Nanobody substitutions against an HTH tetR-type domain-containing protein

The surface covered by the starting nanobody was mostly helical, with an acidic loop at one edge, an exposed phenylalanine among charged side chains, and a largely nonpolar stretch on a neighbouring helix. It belonged to an HTH tetR-type domain-containing protein from Actinomycetes. All structures and binding effects described here were computed, and none was measured.

Target sequence: MTASPRANRGPKAAAANRRALVRAAREVFAESGFDAPLNSIARAAGVGPGVLYRHFPTRESMILAVFDDNVVAIEEVANRPGTTAVDLLDFIVDQIAVSAGFIATIDPTGFDDPRLFEVSRRLVDLIGAKLSDTDLRGSLRPELTAEDVVTALAMLAAVLIKTELPARQATARRAWGLLMRGLSRESGS

Starting nanobody: EVQVVESGGGLVQPGGSLRLSCAASGFTDTIGPDFIGWYRQAPGNQHERVAIISRKGNTYYPDSVKGRFTISRDNAKNTGYLQMNSLKSEDTAVYYCATATLLGGFLLPFYWGQGTQVTVSS

Predicted complex (target, then binder):
């Protein structure tokens, strides 16, 4: 026997398998895009293809789970006491640098799932909440809207889709540094 | 300027029906929103998503309304509709329409209406 399905079953093992699949999917999609073979994701997660299909009947369901998992992580950072809007944006930029090939390759003509609307809405609302909190807005311009910020994030993602994976973090830091000059209030009077 | 305006709310008896409309206007560089969504908020509760429809007509409903509510859209008019049938007292809420357009893989910008009240009571 060259391979066997996992022997562990039950809610605890199923939850662990799902987390491993989402983690593997995030990494594989970041490197290879949405068209990456699902079997490579199952292998990276250490599970059989049948386990993958049971958790994610379609490729779109896995893509949404990765995106939702990213937003959950962003929400957790935002909910830590004292997290400023700048802190939150720095975390989001790091996530985009890791996942740019994934995010920037979402094609509205080919990936037309209404659940993408809800996940994206949560992200936008979270940014808006930080912008409206005068104590936590930090150095950001007071007139900024969530739309302005997400537009800047979209500009960053568009650059990173054309950037090879090893250079993405350095490119993200440079590009985001330039964008932040437009988003931040000038110091002093 | 993009505007989103809801209409069609009101008072209805349990088991009754209402049809909400969401008119979106002011899209200068696009034909209209990629997504139209309906959300509702009852007093003391967070916003609950009720229905979402894509430009191609793909839909999503939570279990609480599936089979009773139907979302549709008229892309030529940039208008979304929510047909609410078999209404229950727990459907009483302010209903908000939201629209979104894709930009670089993000749903941007989000535009919300002012809300329309739906009250289900005998």
């Amino acid at each position: 026997m060259t391979a066997s399905p996992r022997a562990n079953r039950g809610p605890k093992a199923a939850a662990a398998n799902r987390r491993a699949l989402v983690r593997a999917a995030r990494e594989v999609f970041a490197e290879s895009g949405f068209d990456a073979p699902l079997n490579s994701i199952a292998r990276a997660a250490g599970v059989g293809p049948g386990v993958l299909y049971r958790h994610f009947p379609t490729r779109e369901s896995m893509i949404l789970a990765v995106f939702d998992d990213n937003v959950v992580a962003i929400e957790e950072v935002a909910n830590r006491p004292g997290t400023t809007a700048v802190d939150l944006l720095d975390f989001i930029v790091d996530q985009i640098a890791v996942s740019a090939g994934f995010i920037a390759t979402i094609d509205p003509t080919g990936f037309d799932d209404p659940r993408l609307f809800e996940v994206s809405r949560r992200l936008v609302d979270l940014i808006g909440a930080k912008l409206s909190d005068t104590d936590l807005r930090g150095s950001l311009r007071p007139e900024l809207t969530a739309e302005d910020v997400v537009t800047a994030l979209a500009m960053l993602a568009a650059v990173l889709i054309k950037t090879e994976l090893p250079a993405r973090q350095a490119t993200a830091r440079r590009a985001w540094g330039l964008l932040m000059r437009g988003l931040s209030r000038e110091s002093g009077s | 300027e993009v505007q989103v305006v809801e209409s069609g709310g009101g008072l209805v008896q349990p088991g009754g029906s209402l049809r909400l409309s969401c008119a979106a206007s002011g899209f200068t560089d696009t034909i209209g929103p990629d997504f139209i969504g309906w959300y509702r908020q009852a007093p003391g509760n967070q916003h609950e998503r009720v229905a979402i429809i894509s430009r191609k007509g793909n839909t999503y409903y939570p279990d609480s309304v599936k089979g009773r509510f139907t979302i549709s859209r008229d892309n030529a008019k940039n208008t979304g509709y929510l047909q609410m049938n078999s209404l229950k007292s727990e459907d009483t809420a302010v209903y908000y329409c939201a629209t979104a357009t894709l930009l670089g893989g993000f749903l941007l910008p989000f535009y919300w209406g002012q809300g329309t009240q739906v009250t289900v009571s005998s």

Residues are numbered sequentially along each chain, not by an antibody scheme. At the start, target F117 was surrounded by binder F35, Y39, I52, A100 and F110. The binder's CDR2 met target D112 through S54, K56 and N58, its framework residues Y39 and R49 engaged target E118, and its CDR3 reached the target helix carrying E147, V150, T151 and L153. Each step made one substitution in the parent, meaning the best design up to that point.

Step 1 made N58→D in CDR2, and computed binding went down sharply. The asparagine had hydrogen-bonded to the side chain and backbone of target D112 and rested against target P114. With aspartate, the complex could not be modelled reliably. The likely cause was that a hydrogen-bond donor had become a negative charge beside another carboxylate. N58 was kept.

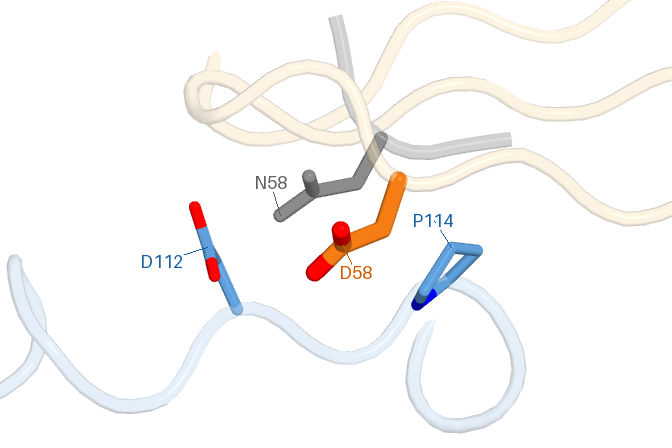
Binder N58→D beside target D112 and P114, with the old side chain gray, the new one orange and target residues blue. In every panel, a dashed line is a polar contact in that particular model; a bond that most other predictions lack is treated as absent in the text.

In step 2, F106→L in CDR3 was predicted to be strongly advantageous. The phenylalanine had lain against target V150 and L153. The leucine sat elsewhere, among target F67, I106, F111 and L116, and its backbone hydrogen-bonded to target S120. Binder F35 gained contact with target D112, while binder R49 lost its salt bridge to target E118 and binder N58 its bond to the D112 backbone. The smaller, branched side chain seemed to let the loop settle into a hydrophobic pocket, a gain that outweighed the polar losses. This variant became the parent.

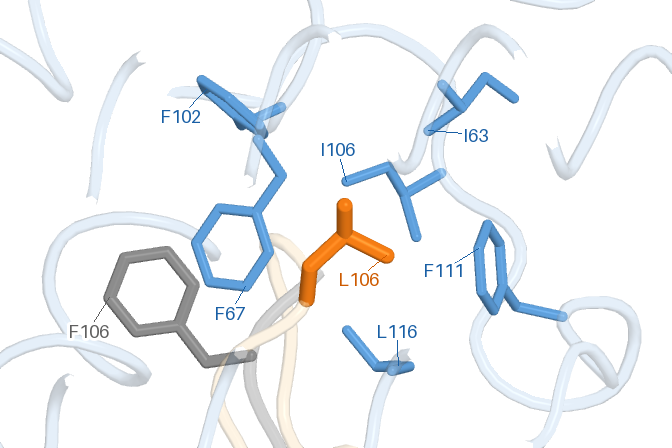
Binder F106→L among target I63, F67, F102, I106, F111 and L116, with the old binder laid onto the new pose.

Step 3, L108→F in CDR3, was predicted to be damaging. In the parent, this leucine lay against target L116 and S120, whereas the phenylalanine only grazed target V150. Binder F35 also lost contact with target L116, binder L103 lost contact with target T151, and a backbone hydrogen bond between binder K56 and target D112 disappeared. The ring probably did not fit the leucine's space and disturbed its neighbours. The parent was unchanged.

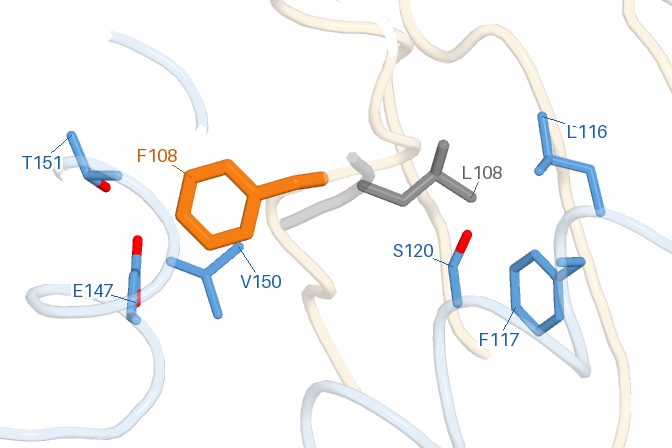
Binder L108→F with target L116, F117, S120, E147, V150 and T151.

With A100→W in CDR3, step 4 sent computed binding far down. The alanine's methyl group had sat directly against target F117, and no dependable binding arrangement emerged for the tryptophan variant. Because other binder side chains already enclosed F117, there was presumably no room for an indole. Alanine stayed.

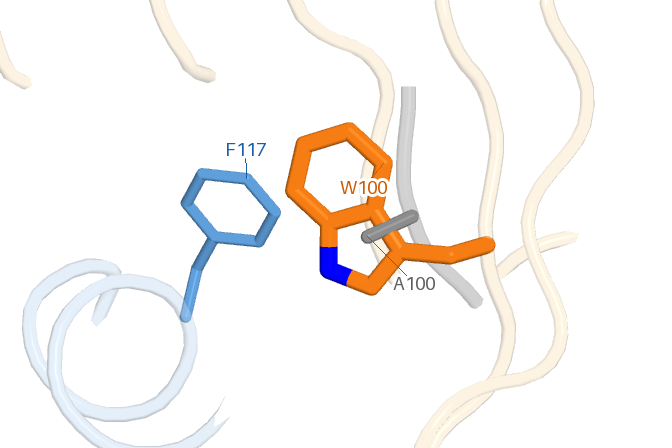
Binder A100→W next to target F117.

Step 5 introduced G37→L in CDR1, which was predicted to be severely damaging. The glycine had made only marginal contact with target F117, and the leucine variant could not be placed on the target with confidence. One reading was that the absence of a side chain here left the space that the target's ring needed. The substitution was dropped.

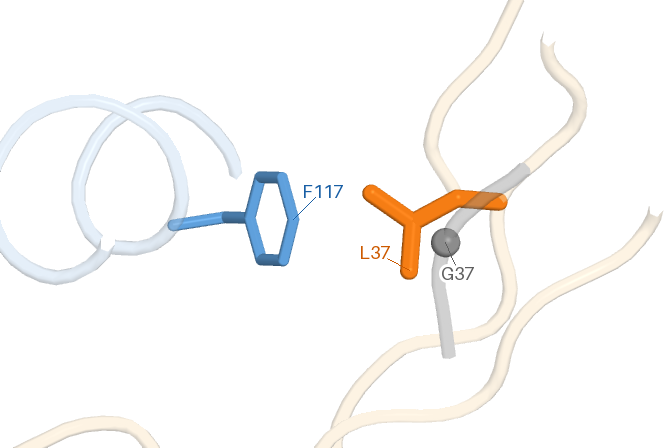
Binder G37→L next to target F117.

Step 6 tried G37→W at the same position, and computed binding went down steeply. In place of glycine's light touch on target F117, there was again no trustworthy model of the complex. That both an aliphatic and an aromatic side chain fared so poorly suggested a lack of room, although a need for glycine's backbone flexibility could not be excluded. The parent kept G37.

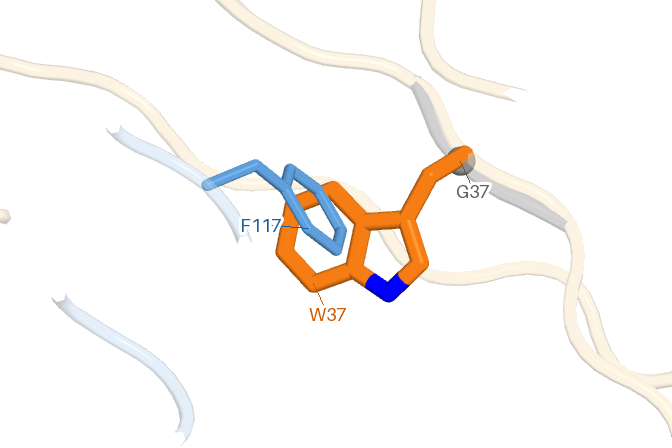
Binder G37→W near target F117, with the variant laid onto the earlier design's pose.

S54→N in CDR2, step 7, was predicted to be highly damaging. The serine had fitted closely against target D112, hydrogen-bonding to both its backbone and its side chain. The asparagine variant gave no reliable complex. An amide can also form hydrogen bonds, but it is larger and holds its polar atoms farther out, so it probably could not reproduce the hydroxyl's geometry. Serine was retained.

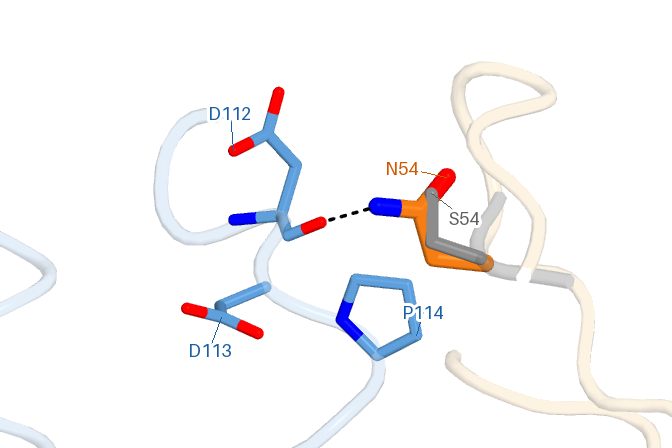
Binder S54→N beside target D112, D113 and P114.

In step 8, S54→K drove computed binding down by a wide margin. The variant's placement was too uncertain to show whether anything replaced serine's bonds to target D112. A positive charge might seem suited to an acidic loop, but this result and the previous one implied that a short side chain mattered more here than charge complementarity. The parent stood.

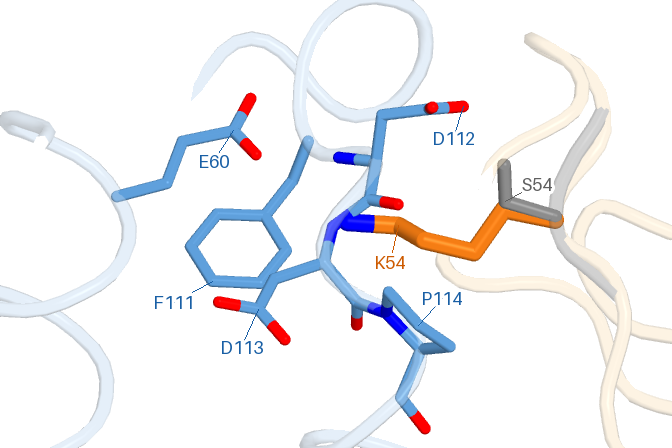
Binder S54→K with target E60, F111, D112, D113 and P114, the variant laid onto the earlier design's pose.

Step 9 made G105→A in CDR3, and computed binding went up. The glycine had only brushed target A157, while the alanine rested against target I103, with no other contact changes noted. The added methyl group plausibly extended the nonpolar contact made by neighbouring binder L106, and it may also have stiffened the loop. A105 was carried forward with L106 in the new parent.

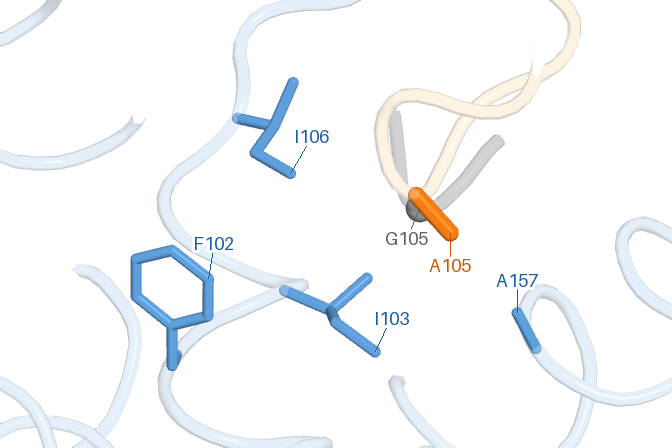
Binder G105→A with target F102, I103, I106 and A157.

Step 10, K56→R in CDR2, was predicted to be tolerated, leaving computed binding about the same. Arginine kept both the backbone hydrogen bond and the close contact that lysine had made with target D112. Both side chains are long and positive, and a bond made through the backbone need not depend on which is present. With no clear gain, lysine remained in the parent.

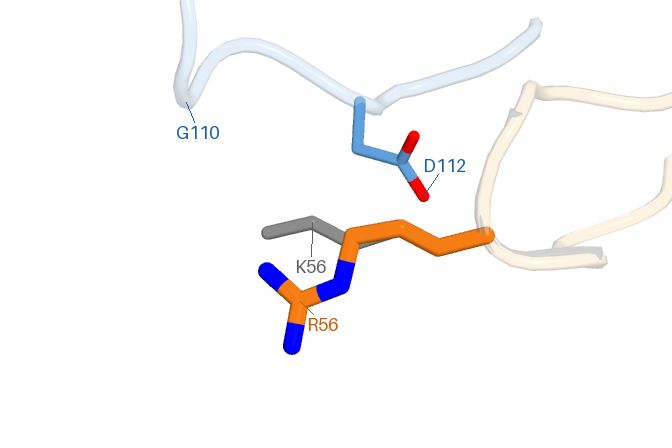
Binder K56→R beside target G110 and D112.

Step 11 made L106→V in CDR3, and computed binding went down heavily. Leucine had nestled among target F67, I106, F111 and L116, but valine only skimmed target I103, I106 and S120. The backbone hydrogen bond between binder K56 and target D112 was lost as well. Valine is a carbon shorter and branches nearer the backbone, so it probably could not reach into the pocket. Together with the original phenylalanine, it suggested that this position depended on shape as well as hydrophobicity. Leucine was kept.

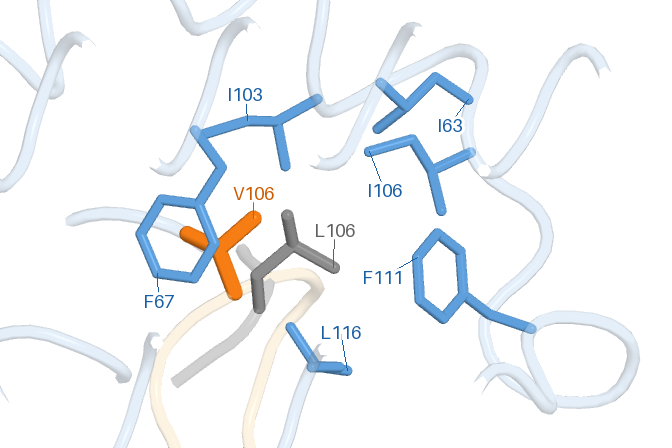
Binder L106→V among target I63, F67, I103, I106, F111 and L116.

In step 12, P109→L in CDR3 was predicted to be advantageous. Leucine touched the same target residues as proline, E147 and V150. Elsewhere, binder Y39 gained contact with target E118, binder Y60 with target R115 and binder L103 with target V150, while Y39 lost its hydrogen bond to target R121. The unchanged partners at position 109 did not explain the gain, though removing proline's backbone constraint may have let the interface seat more closely. This variant became the parent.

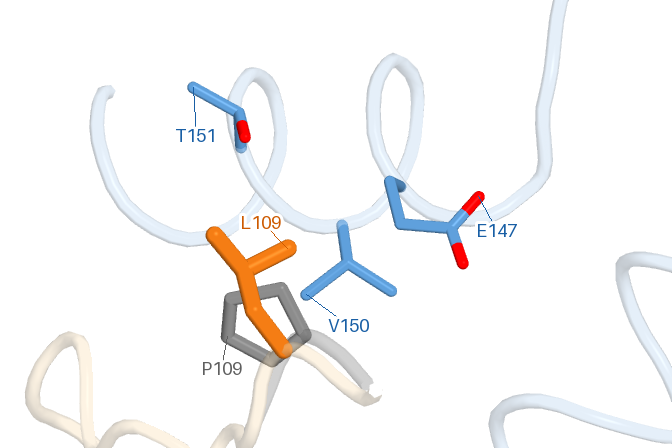
Binder P109→L with target E147, V150 and T151.

L102→R in CDR3, step 13, left computed binding essentially unchanged. Leucine had scarcely reached target F111 and L116, whereas arginine hydrogen-bonded to the backbones of target P108 and F111 and leaned on P108. Binder Y39 regained its bond to target R121, and binder K56 gained one to the backbone of target T109. Meanwhile, binder A105 shifted from target I103 to target I106, and binder S54 lost its close packing with target D112. The new hydrogen bonds may only have repaid these rearrangements and the cost of removing water from arginine. The substitution was not carried forward.

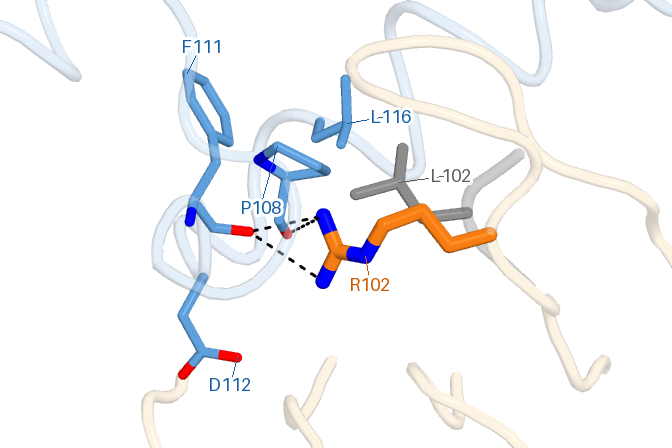
Binder L102→R with target P108, F111, D112 and L116.

Step 14 placed A98→Y at the base of CDR3, and computed binding went down. Tyrosine made real contact with target F117, which alanine had hardly reached. However, binder Y60 lost contact with target R115, and binder framework residue W112 lost contact with target R121. The extra bulk apparently gained a local contact at the expense of the fit on either side. A98 stayed.

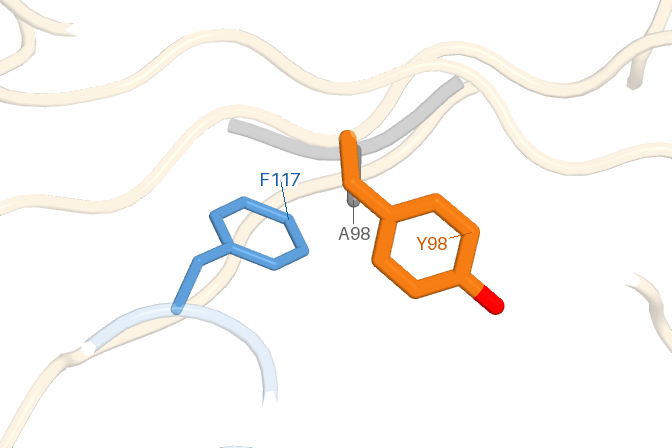
Binder A98→Y next to target F117.

In step 15, N58→Q in CDR2 was predicted to be tolerated, with no clear change from the parent. Like asparagine, glutamine hydrogen-bonded to target D112 and lay against target P114. Set beside the aspartate of step 1, this suggested that a neutral amide able to donate a hydrogen bond mattered more than exact length. The parent retained asparagine.

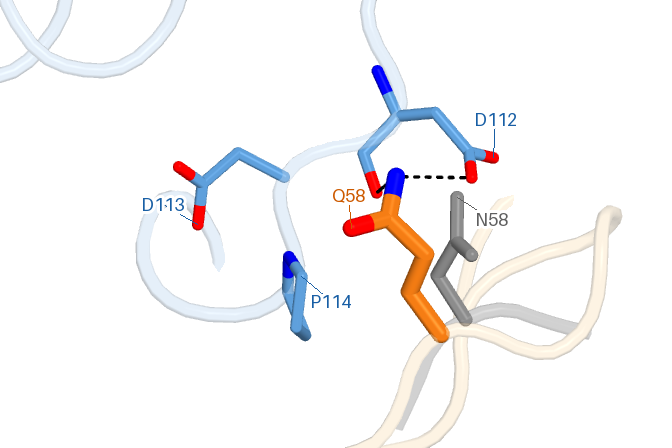
Binder N58→Q beside target D112, D113 and P114.

Step 16, A100→E in CDR3, was predicted to be strongly damaging. Glutamate still touched target F117, as alanine had, but binder F35 lost its contacts with target D112, D113 and L116. Binder R49 regained its salt bridge to target E118, and binder N58 and L108 gained contacts with target D112 and F117, respectively, without making up the difference. Burying a carboxylate against a nonpolar ring was probably costly, and the earlier tryptophan result suggested that size was also a problem. Alanine was kept.

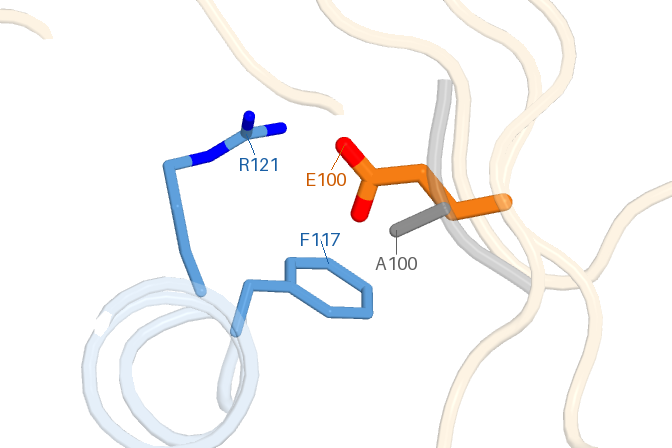
Binder A100→E with target F117 and R121.

The best design overall was the parent formed in step 12, carrying G105→A, F106→L and P109→L. Its computed binding was far better than that of the starting nanobody, and its interface was modelled with confidence.

Final nanobody: EVQVVESGGGLVQPGGSLRLSCAASGFTDTIGPDFIGWYRQAPGNQHERVAIISRKGNTYYPDSVKGRFTISRDNAKNTGYLQMNSLKSEDTAVYYCATATLLGALLLLFYWGQGTQVTVSS

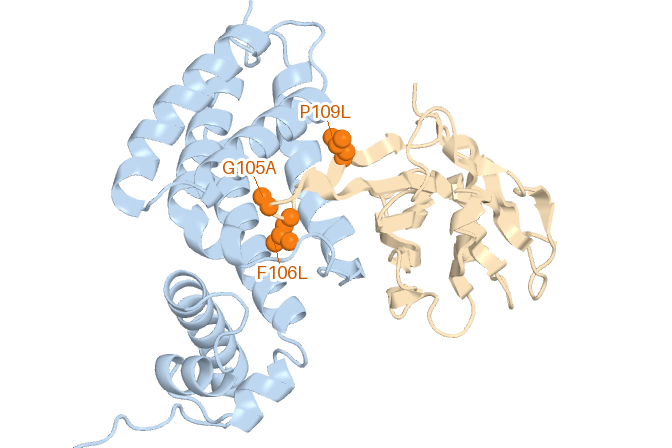
The whole final complex, with the target pale blue, the binder pale orange and the side chains that differ from the start shown as orange spheres.

Taken together, the predictions favored a binder that enclosed target F117 without crowding it. Binder F35, Y39, I52 and F110 supplied the large surrounding side chains, while binder G37, A98 and A100 were best left small. At target D112, the predictions favored the short hydroxyl of binder S54 and a neutral amide at binder position 58, with either lysine or arginine at 56.

The predicted gains all came from aliphatic side chains in the binder's CDR3: leucine at 106 in the pocket formed by target F67, I106, F111 and L116, alanine at 105 against target I103, and leucine at 109 against target E147 and V150. Leucine was also preferred to phenylalanine at binder position 108. The changes that the predictions advised against were added bulk or a buried charge beside target F117, an acid facing target D112, a longer side chain at binder position 54, and a shorter or aromatic one in place of binder L106.